User: The target is the bacterial sulfur carrier protein ThiS.

Target sequence: MKVVINGKSKEIPQDISVKALLEEMGLGRDGVAVAVNRKVVPKSKHLTTGIPDGATIEVIRAVGGG

Starting antibody Fv, numbered sequentially along each chain: VH: QVQLQQSGSELVRPGASVKLSCKASGYTSTASLIHWVKQRPGQGLEWIGTIDFKPGKVYYDEKFKNKATLTVDTSSSTAFMQLSSLTSEDSAVYFCTRTTLPTEDQESKDYWGQGTLVTVSA VL: QAVVTQESALTTSPGETVTLTCRSSTGAITEDHYVNWVQEKPDHFFTGLIGDISNRIPGVPARFSGSLIGHKAALTITGAQTEDESVYFCALWLDSYMVFGGGTKLTVL

Structure prediction before any mutation:
């Protein structure tokens, strides 16, 4: 499915969680902040939050992470 | 409608292994987690582990980390749990449950399998 | 390891409002947690009621609602019916693991 990640169009697998997306991007560890369609997804909900088709996703490394 | 069909009851000896299956029918395209749950007679529910159906990442309760192995076959929409080194403490009903992940456009949905009775008999 | 605590038993009457609670040993349950409620009917028949704290699963009667009350997750049945006599479990997802509460046996006289 098609999404926009940090302003860039990307194709990602259908039916994945926020956590699965982060792991595919090599960002599955602590120190990442994520918003889906301008809504922050807390770390505790990364695995339990889906990604809608056409979503705008912002991924930011948090302080001290990497 | 999504339905979860679990494999039939098992009567096994101590020390053996058993592989339980949980097949989804009525396909859905939403992201989902498969949880495996243990219920002993007269007891509550114990979480064993969870598998993210895609990409197949697994999360275990520490007590089950050396007892259970979770896998999926995405082409058949089937989740599996293998229980190893069985003892009488493993005699229980085992459930699979599938939770579809909410988005701003979709609500979560919960589906439960009918349970599989495992009896470990000396 | 977290322990999730529910009332062991509650009694209500048809038409009354009853609230079941779910508390975590790790601290307050907040909007940052994933909490769901499930009903066990006779013959080990489980039905999801509430996902993500307050999201009623499609097909679940409107008398069931989920919320946060103080530091706890709550399941409220507004206008209880005799068929609501069941065991109700909450489950809390804590980053990389899930914990079930002990279950609440609801009796409707």
């Amino acid at each position: 499915m098609k999404v926009v990640i940090n302003g860039k169009s990307k194709e990602i697998p259908q039916d994945i969680s926020v956590k699965a997306l982060l792991e595919e991007m090599g960002l599955g560890r602590d120190g990442v902040a994520v918003a889906v369609n301008r809504k922050v997804v807390p770390k505790s909900k990364h695995l339990t939050t889906g990604i809608p088709d056409g979503a705008t996703i912002e991924v930011i490394r948090a302080v001290g992470g990497g | 409608q999504v339905q979860l069909q679990q494999s039939g009851s098992e009567l096994v000896r101590p020390g053996a292994s058993v592989k339980l299956s949980c097949k989804a029918s009525g396909y859905t395209s939403t992201a989902s987690l498969i949880h495996w749950v243990k219920q002993r007679p007269g007891q509550g529910l114990e979480w064993i582990g969870t598998i993210d159906f895609k990409p197949g990442k697994v999360y275990y309760d520490e007590k089950f980390k050396n007892k259970a192995t979770l896998t999926v076959d995405t082409s058949s929409s089937t989740a599996f749990m293998q229980l190893s080194s069985l003892t009488s403490e493993d005699s229980a009903v085992y459930f699979c449950t599938r939770t579809t992940l909410p988005t701003e456009d979709q609500e979560s949905k919960d589906y439960w399998g009918q349970g599989t009775l495992v009896t470990v008999s000396a | 390891q977290a322990v999730v605590t529910q009332e062991s038993a509650l009694t209500t009457s048809p038409g009354e409002t009853v609230t079941l609670t779910c508390r975590s040993s790790t601290g307050a349950i907040t909007e940052d947690h994933y909490v769901n409620w499930v009903q066990e009917k006779p013959d080990h028949f489980f039905t999801g009621l509430i996902g993500d704290i307050s999201n009623r699963i499609p097909g679940v009667p409107a008398r069931f609602s989920g919320s946060l009350i103080g530091h706890k997750a709550a399941l409220t049945i507004t206008g209880a019916q005799t068929e609501d006599e069941s065991v109700y479990f909450c489950a809390l997802w804590l980053d990389s693991y899930m914990v079930f509460g002990g279950g609440t046996k609801l009796t409707v006289l």

All structures here are computed, and whether a change strengthens, weakens or maintains binding is likewise a prediction, not a measurement.

What does H:S29H, in CDR-H1, do?

Model: It is expected to leave affinity about the same. Serine only grazes D15 of ThiS (target residues carry no prefix), and histidine does no more, while H:L101 loses its contact with G50. The starting sequence remains the working design.

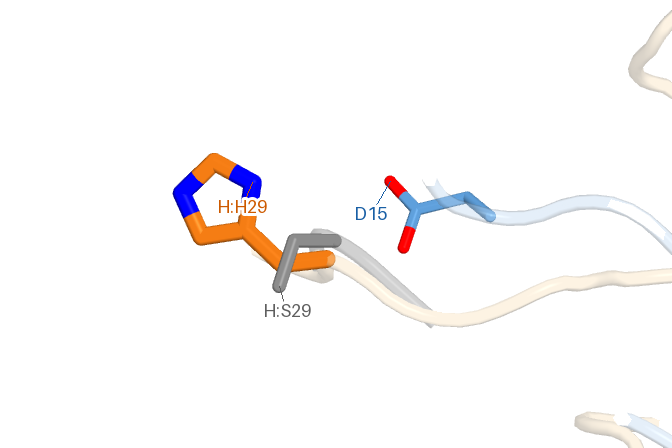
H:S29H near target D15, with the old side chain gray, the new one orange and target residues blue. Here and below, any dashes link polar atoms that lie close in one sampled model; a bond that most other predictions lack is treated as absent in the text.

User: What about L:Y34V in CDR-L1?

Model: This replacement is expected to enhance affinity. Tyrosine rests against T48, whereas valine reaches both T48 and K45. A compact, branched side chain may fit this helical stretch better than a long aromatic one. The mutant becomes the working design.

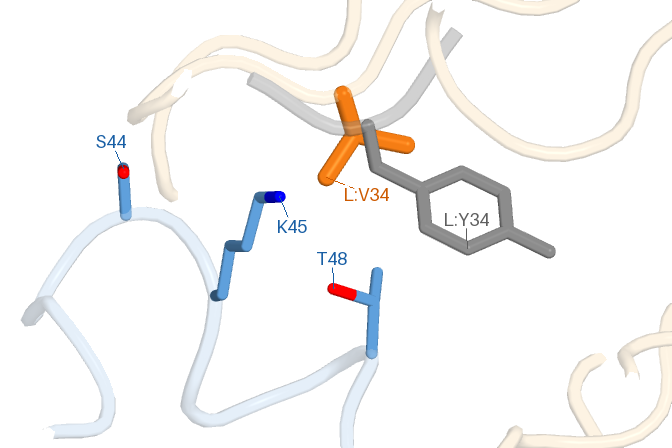
L:Y34V with target S44, K45 and T48.

User: And H:P102I in CDR-H3?

Model: Affinity is expected to rise, so H:I102 is carried forward. Proline makes a backbone hydrogen bond with G50, and isoleucine keeps it while adding another with T48. Proline has no backbone NH to donate, so freeing that group plausibly explains the gain.

Other contacts shift too. H:T30 hydrogen-bonds to D15, H:L33 gains T48, and H:L101 trades T49 for I16, while H:A31 leaves I16 and H:D52 leaves L47.

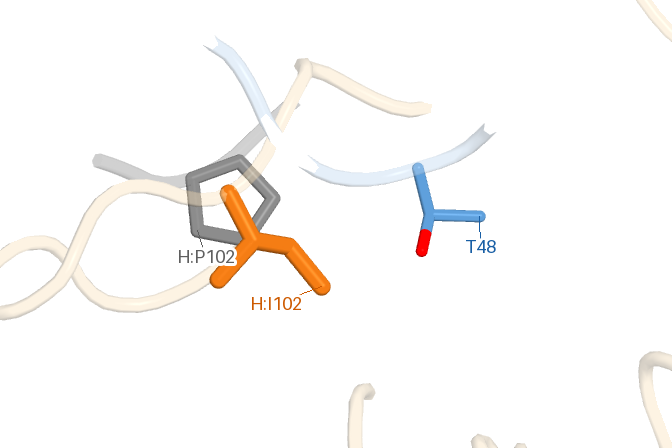
H:P102I with target T48.

User: How does H:L101V+L:D32F fare, in CDR-H3 and CDR-L1?

Model: The pair is expected to reduce affinity sharply. In the working design, H:L101 lies against I16, S17, T48 and G50, while L:D32 touches P42 and has a backbone-mediated hydrogen bond with S44. The mutant cannot be placed reliably on ThiS, so its contacts are unknown, and this result alone cannot separate the two replacements. Neither is kept.

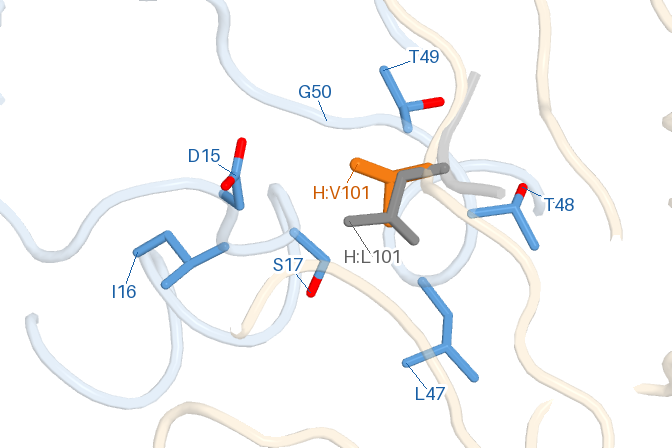
The H:L101V replacement with target D15 to S17 and L47 to G50.

User: What happens with H:L101V alone?

Model: It too is expected to reduce affinity greatly, again without a trustworthy model of the complex. Leucine bridges two target segments, I16–S17 and T48–G50, and valine, shorter and branched nearer the backbone, probably cannot span them. This replacement suffices for a large predicted loss, leaving the effect of L:D32F unknown. H:L101 stays.

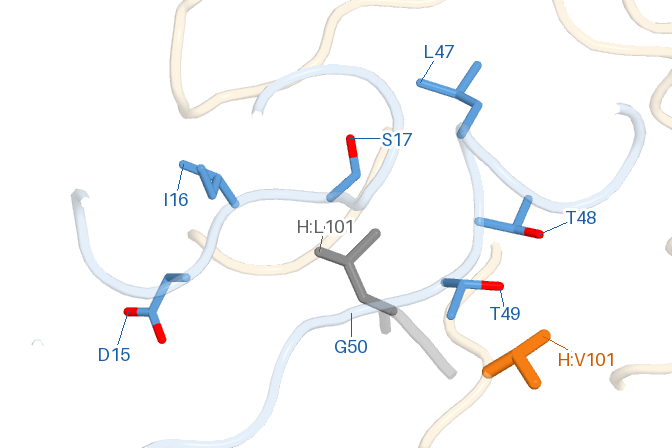
H:L101V laid onto the working design's pose, with target D15 to S17 and L47 to G50.

User: What of H:A31R+H:L33F in CDR-H1?

Model: A large reduction in affinity is expected, and the pair is dropped. H:A31 sits against D15, and H:L33 against L47 and T48, but no dependable binding mode emerges for the mutant. Both new side chains are bulkier, so crowding is plausible, though either could be responsible.

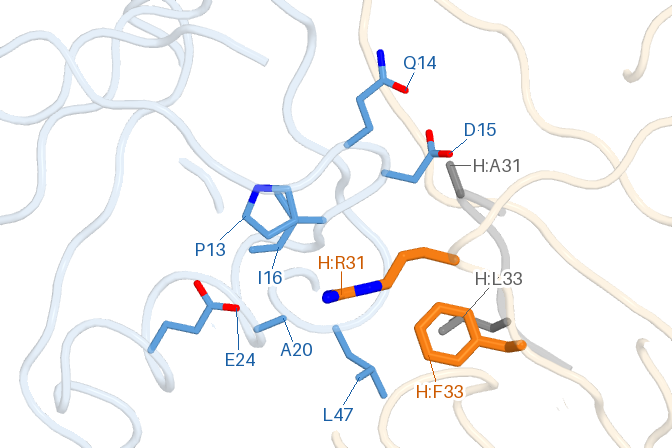
H:A31R+H:L33F with target P13 to I16, A20, E24 and L47.

User: How about H:K57R+L:W93F, in CDR-H2 and CDR-L3?

Model: Together they are expected to enhance affinity, and both enter the working design. H:K57 simply touches E23, whereas arginine forms a salt bridge with it and also lies against A20. Its broad, charged tip suits an acidic helix face. L:F93 keeps tryptophan's contact with T48 but gives up L47.

H:Y59 now touches and hydrogen-bonds to E23, and H:P55 meets I16, while the salt bridge from L:D52 to K45 disappears. The gain belongs to the pair, since neither replacement is examined alone.

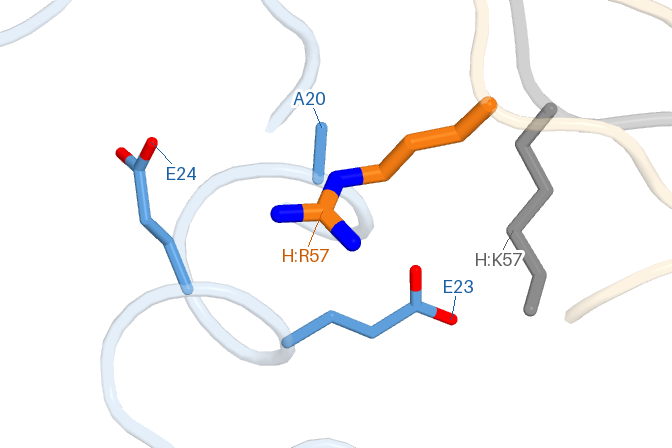
The H:K57R replacement with target A20, E23 and E24.

User: What does H:Y59K do in CDR-H2?

Model: It is expected to reduce affinity substantially. Tyrosine covers K19, E23 and L47 and hydrogen-bonds to E23, while lysine offers only a salt bridge with E23. H:P55 also loses I16, and L:V34 loses T48. The salt bridge from L:D52 to K45 returns and L:D95 is no longer close to the like-charged target D30, but these changes apparently cannot make up for the ring's packing. Tyrosine is retained.

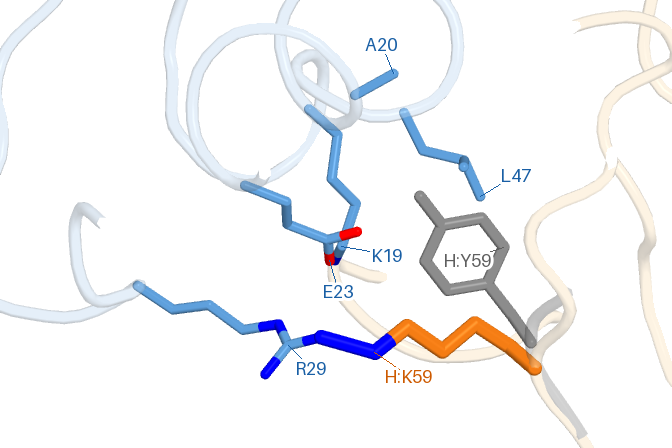
H:Y59K with target K19, A20, E23, R29 and L47.

User: And H:T30S+H:L33R in CDR-H1?

Model: Here affinity is expected to fall steeply, so the working design stands. H:T30 hydrogen-bonds to D15 and H:L33 contacts L47 and T48, but the mutant's position on ThiS is too uncertain to interpret. Serine keeps a hydroxyl, whereas arginine brings bulk and charge to a largely nonpolar contact. That makes H:L33R the likelier cause, though it is not isolated.

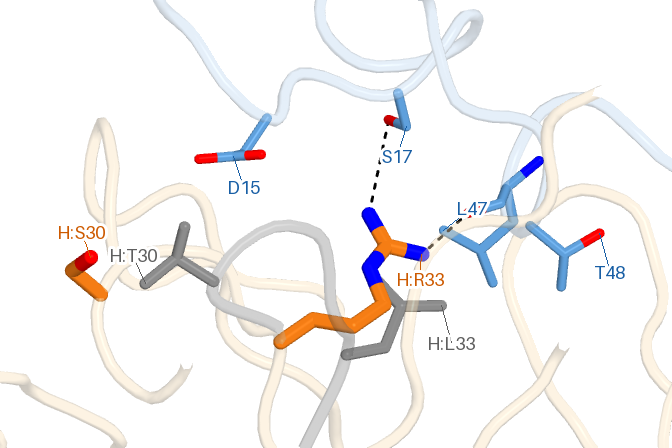
H:T30S+H:L33R with target D15, S17, L47 and T48.

User: What is the forecast for H:A31S+L:S96L, in CDR-H1 and CDR-L3?

Model: This mutant is expected to reduce affinity and is set aside. H:S31 keeps alanine's contact with D15 and adds a hydrogen bond. Where L:S96 only brushes K19 and L47, leucine presses against both and R29, and L:D95 gains a salt bridge with R29.

However, H:P55 loses I16, H:R57 loses A20, and H:Y59 loses its hydrogen bond to E23. The new contacts may come at the expense of CDR-H2's fit, although neither replacement can be singled out.

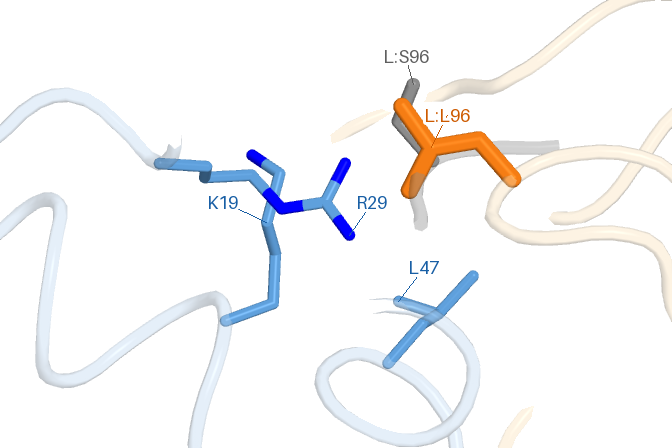
The L:S96L replacement with target K19, R29 and L47.

User: How does H:Y59F+L:Y97N do, in CDR-H2 and CDR-L3?

Model: Reduced affinity is expected, so both tyrosines stay. H:F59 still covers K19 and L47, but it has no hydroxyl to bond with E23 and loses that contact altogether. L:Y97 skims L47, while asparagine makes no consistent target contact. The missing hydrogen bond is a reasonable explanation, but the light-chain replacement may contribute.

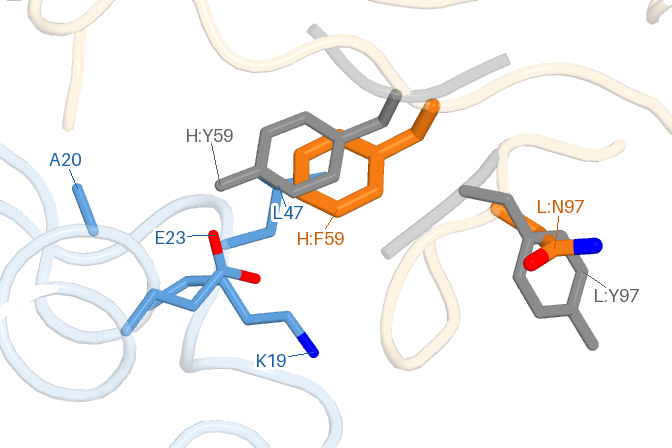
H:Y59F+L:Y97N with target K19, A20, E23 and L47.

User: What about H:L33K by itself?

Model: It is expected to reduce affinity drastically and is not adopted. Leucine's contacts with L47 and T48 give way to a complex that cannot be modelled with confidence. The mutants carrying phenylalanine, arginine and lysine here all fare badly, suggesting a snug site for a medium-sized aliphatic side chain, though only lysine is tested alone.

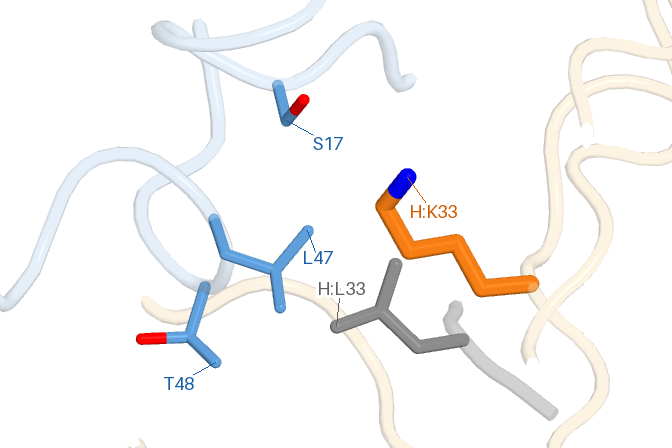
H:L33K with target S17, L47 and T48.

User: And H:D52V+H:P55V in CDR-H2?

Model: These replacements are expected to enhance affinity, and the working design takes both. H:D52 is at the edge of A20, and H:V52 is similarly marginal near D15 and S17. H:V55 extends proline's contact with I16 to include P13. H:L101 gains D15, and L:D95 gains a backbone hydrogen bond with L47, while H:T30 and H:A31 let go of D15 and H:L33 leaves L47.

Better nonpolar coverage of the P13–I16 loop may help, as may removing a negative charge near D15, but the two effects cannot be separated.

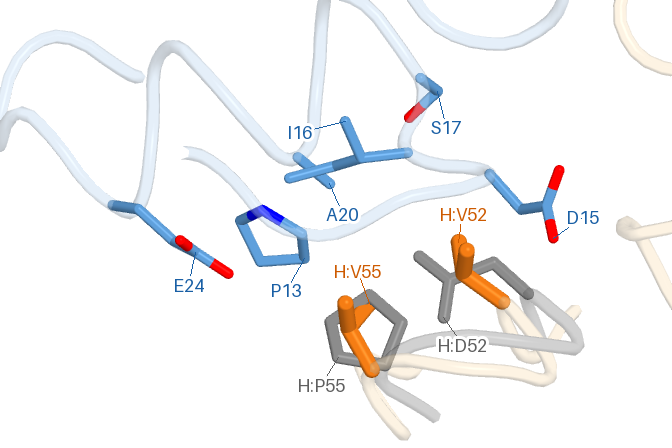
H:D52V+H:P55V with target P13, D15, I16, S17, A20 and E24.

User: What does L:S96D do in CDR-L3?

Model: Affinity is expected to drop, so serine stays. Aspartate exchanges serine's faint contacts with K19 and L47 for a salt bridge with R29. H:I102 gains packing against T48, but H:T103 loses P52. The contacts do not clearly explain the decline, though both mutants that engage R29 fare worse.

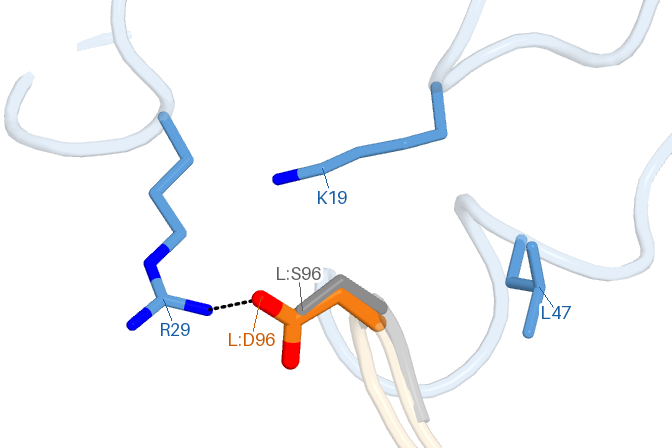
L:S96D with target K19, R29 and L47.

User: And L:Y97T, in the same loop?

Model: It is expected to reduce affinity and is not kept. Both tyrosine and threonine only graze L47. H:I102 gains packing against T48, while H:R57 loses A20. These small shifts explain little. Since the mutant with asparagine here also declines, the tyrosine may support the surrounding loops.

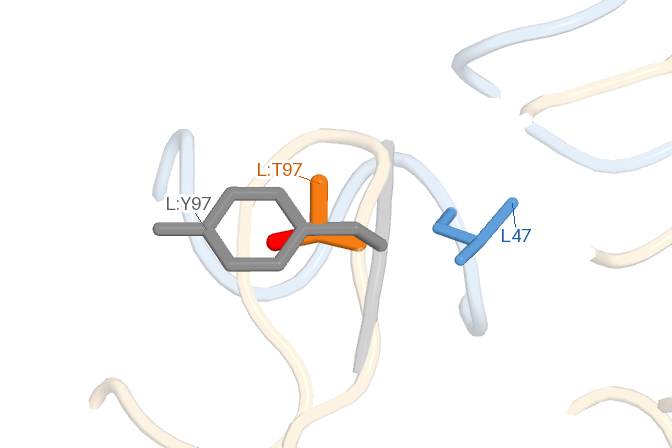
L:Y97T with target L47.

User: Which design is best overall, and what does ThiS want from a binder?

Model: The best carries H:D52V+H:P55V+H:K57R+H:P102I+L:Y34V+L:W93F. It is expected to enhance affinity greatly over the starting antibody, and its interface is modelled with confidence.

Final sequence: VH: QVQLQQSGSELVRPGASVKLSCKASGYTSTASLIHWVKQRPGQGLEWIGTIVFKVGRVYYDEKFKNKATLTVDTSSSTAFMQLSSLTSEDSAVYFCTRTTLITEDQESKDYWGQGTLVTVSA VL: QAVVTQESALTTSPGETVTLTCRSSTGAITEDHVVNWVQEKPDHFFTGLIGDISNRIPGVPARFSGSLIGHKAALTITGAQTEDESVYFCALFLDSYMVFGGGTKLTVL

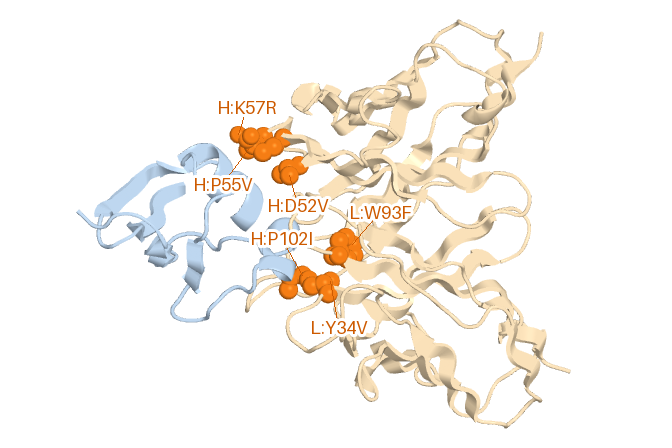
The whole final complex, with ThiS pale blue, the antibody pale orange and side chains that differ from the start as orange spheres.

The predictions favor nonpolar packing around T48, with leucines at H:33 and H:101, the latter bridging to D15–S17, and a compact valine at L:34. At H:102 they favor a residue such as isoleucine, whose backbone can pair with both T48 and G50.

On the K19–E23 helix, they favor tyrosine at H:59 for its ring and probably its hydroxyl, beside an arginine at H:57 that pairs with E23. Valine at H:55 covers P13 and I16. Support for H:R57 with L:F93, and for H:V55 with H:V52, comes only in pairs. The light chain completes the modelled interface, with L:E31 and L:D32 along P42–K45 and L:D95 forming salt bridges with K19 and K43.

The predictions argue against shortening H:L101, adding charge or possibly bulk at H:33, removing the ring at H:59, shrinking L:Y97, or enlarging or charging L:S96. On this surface, a new salt bridge is not expected to repay the loss of well-fitted packing.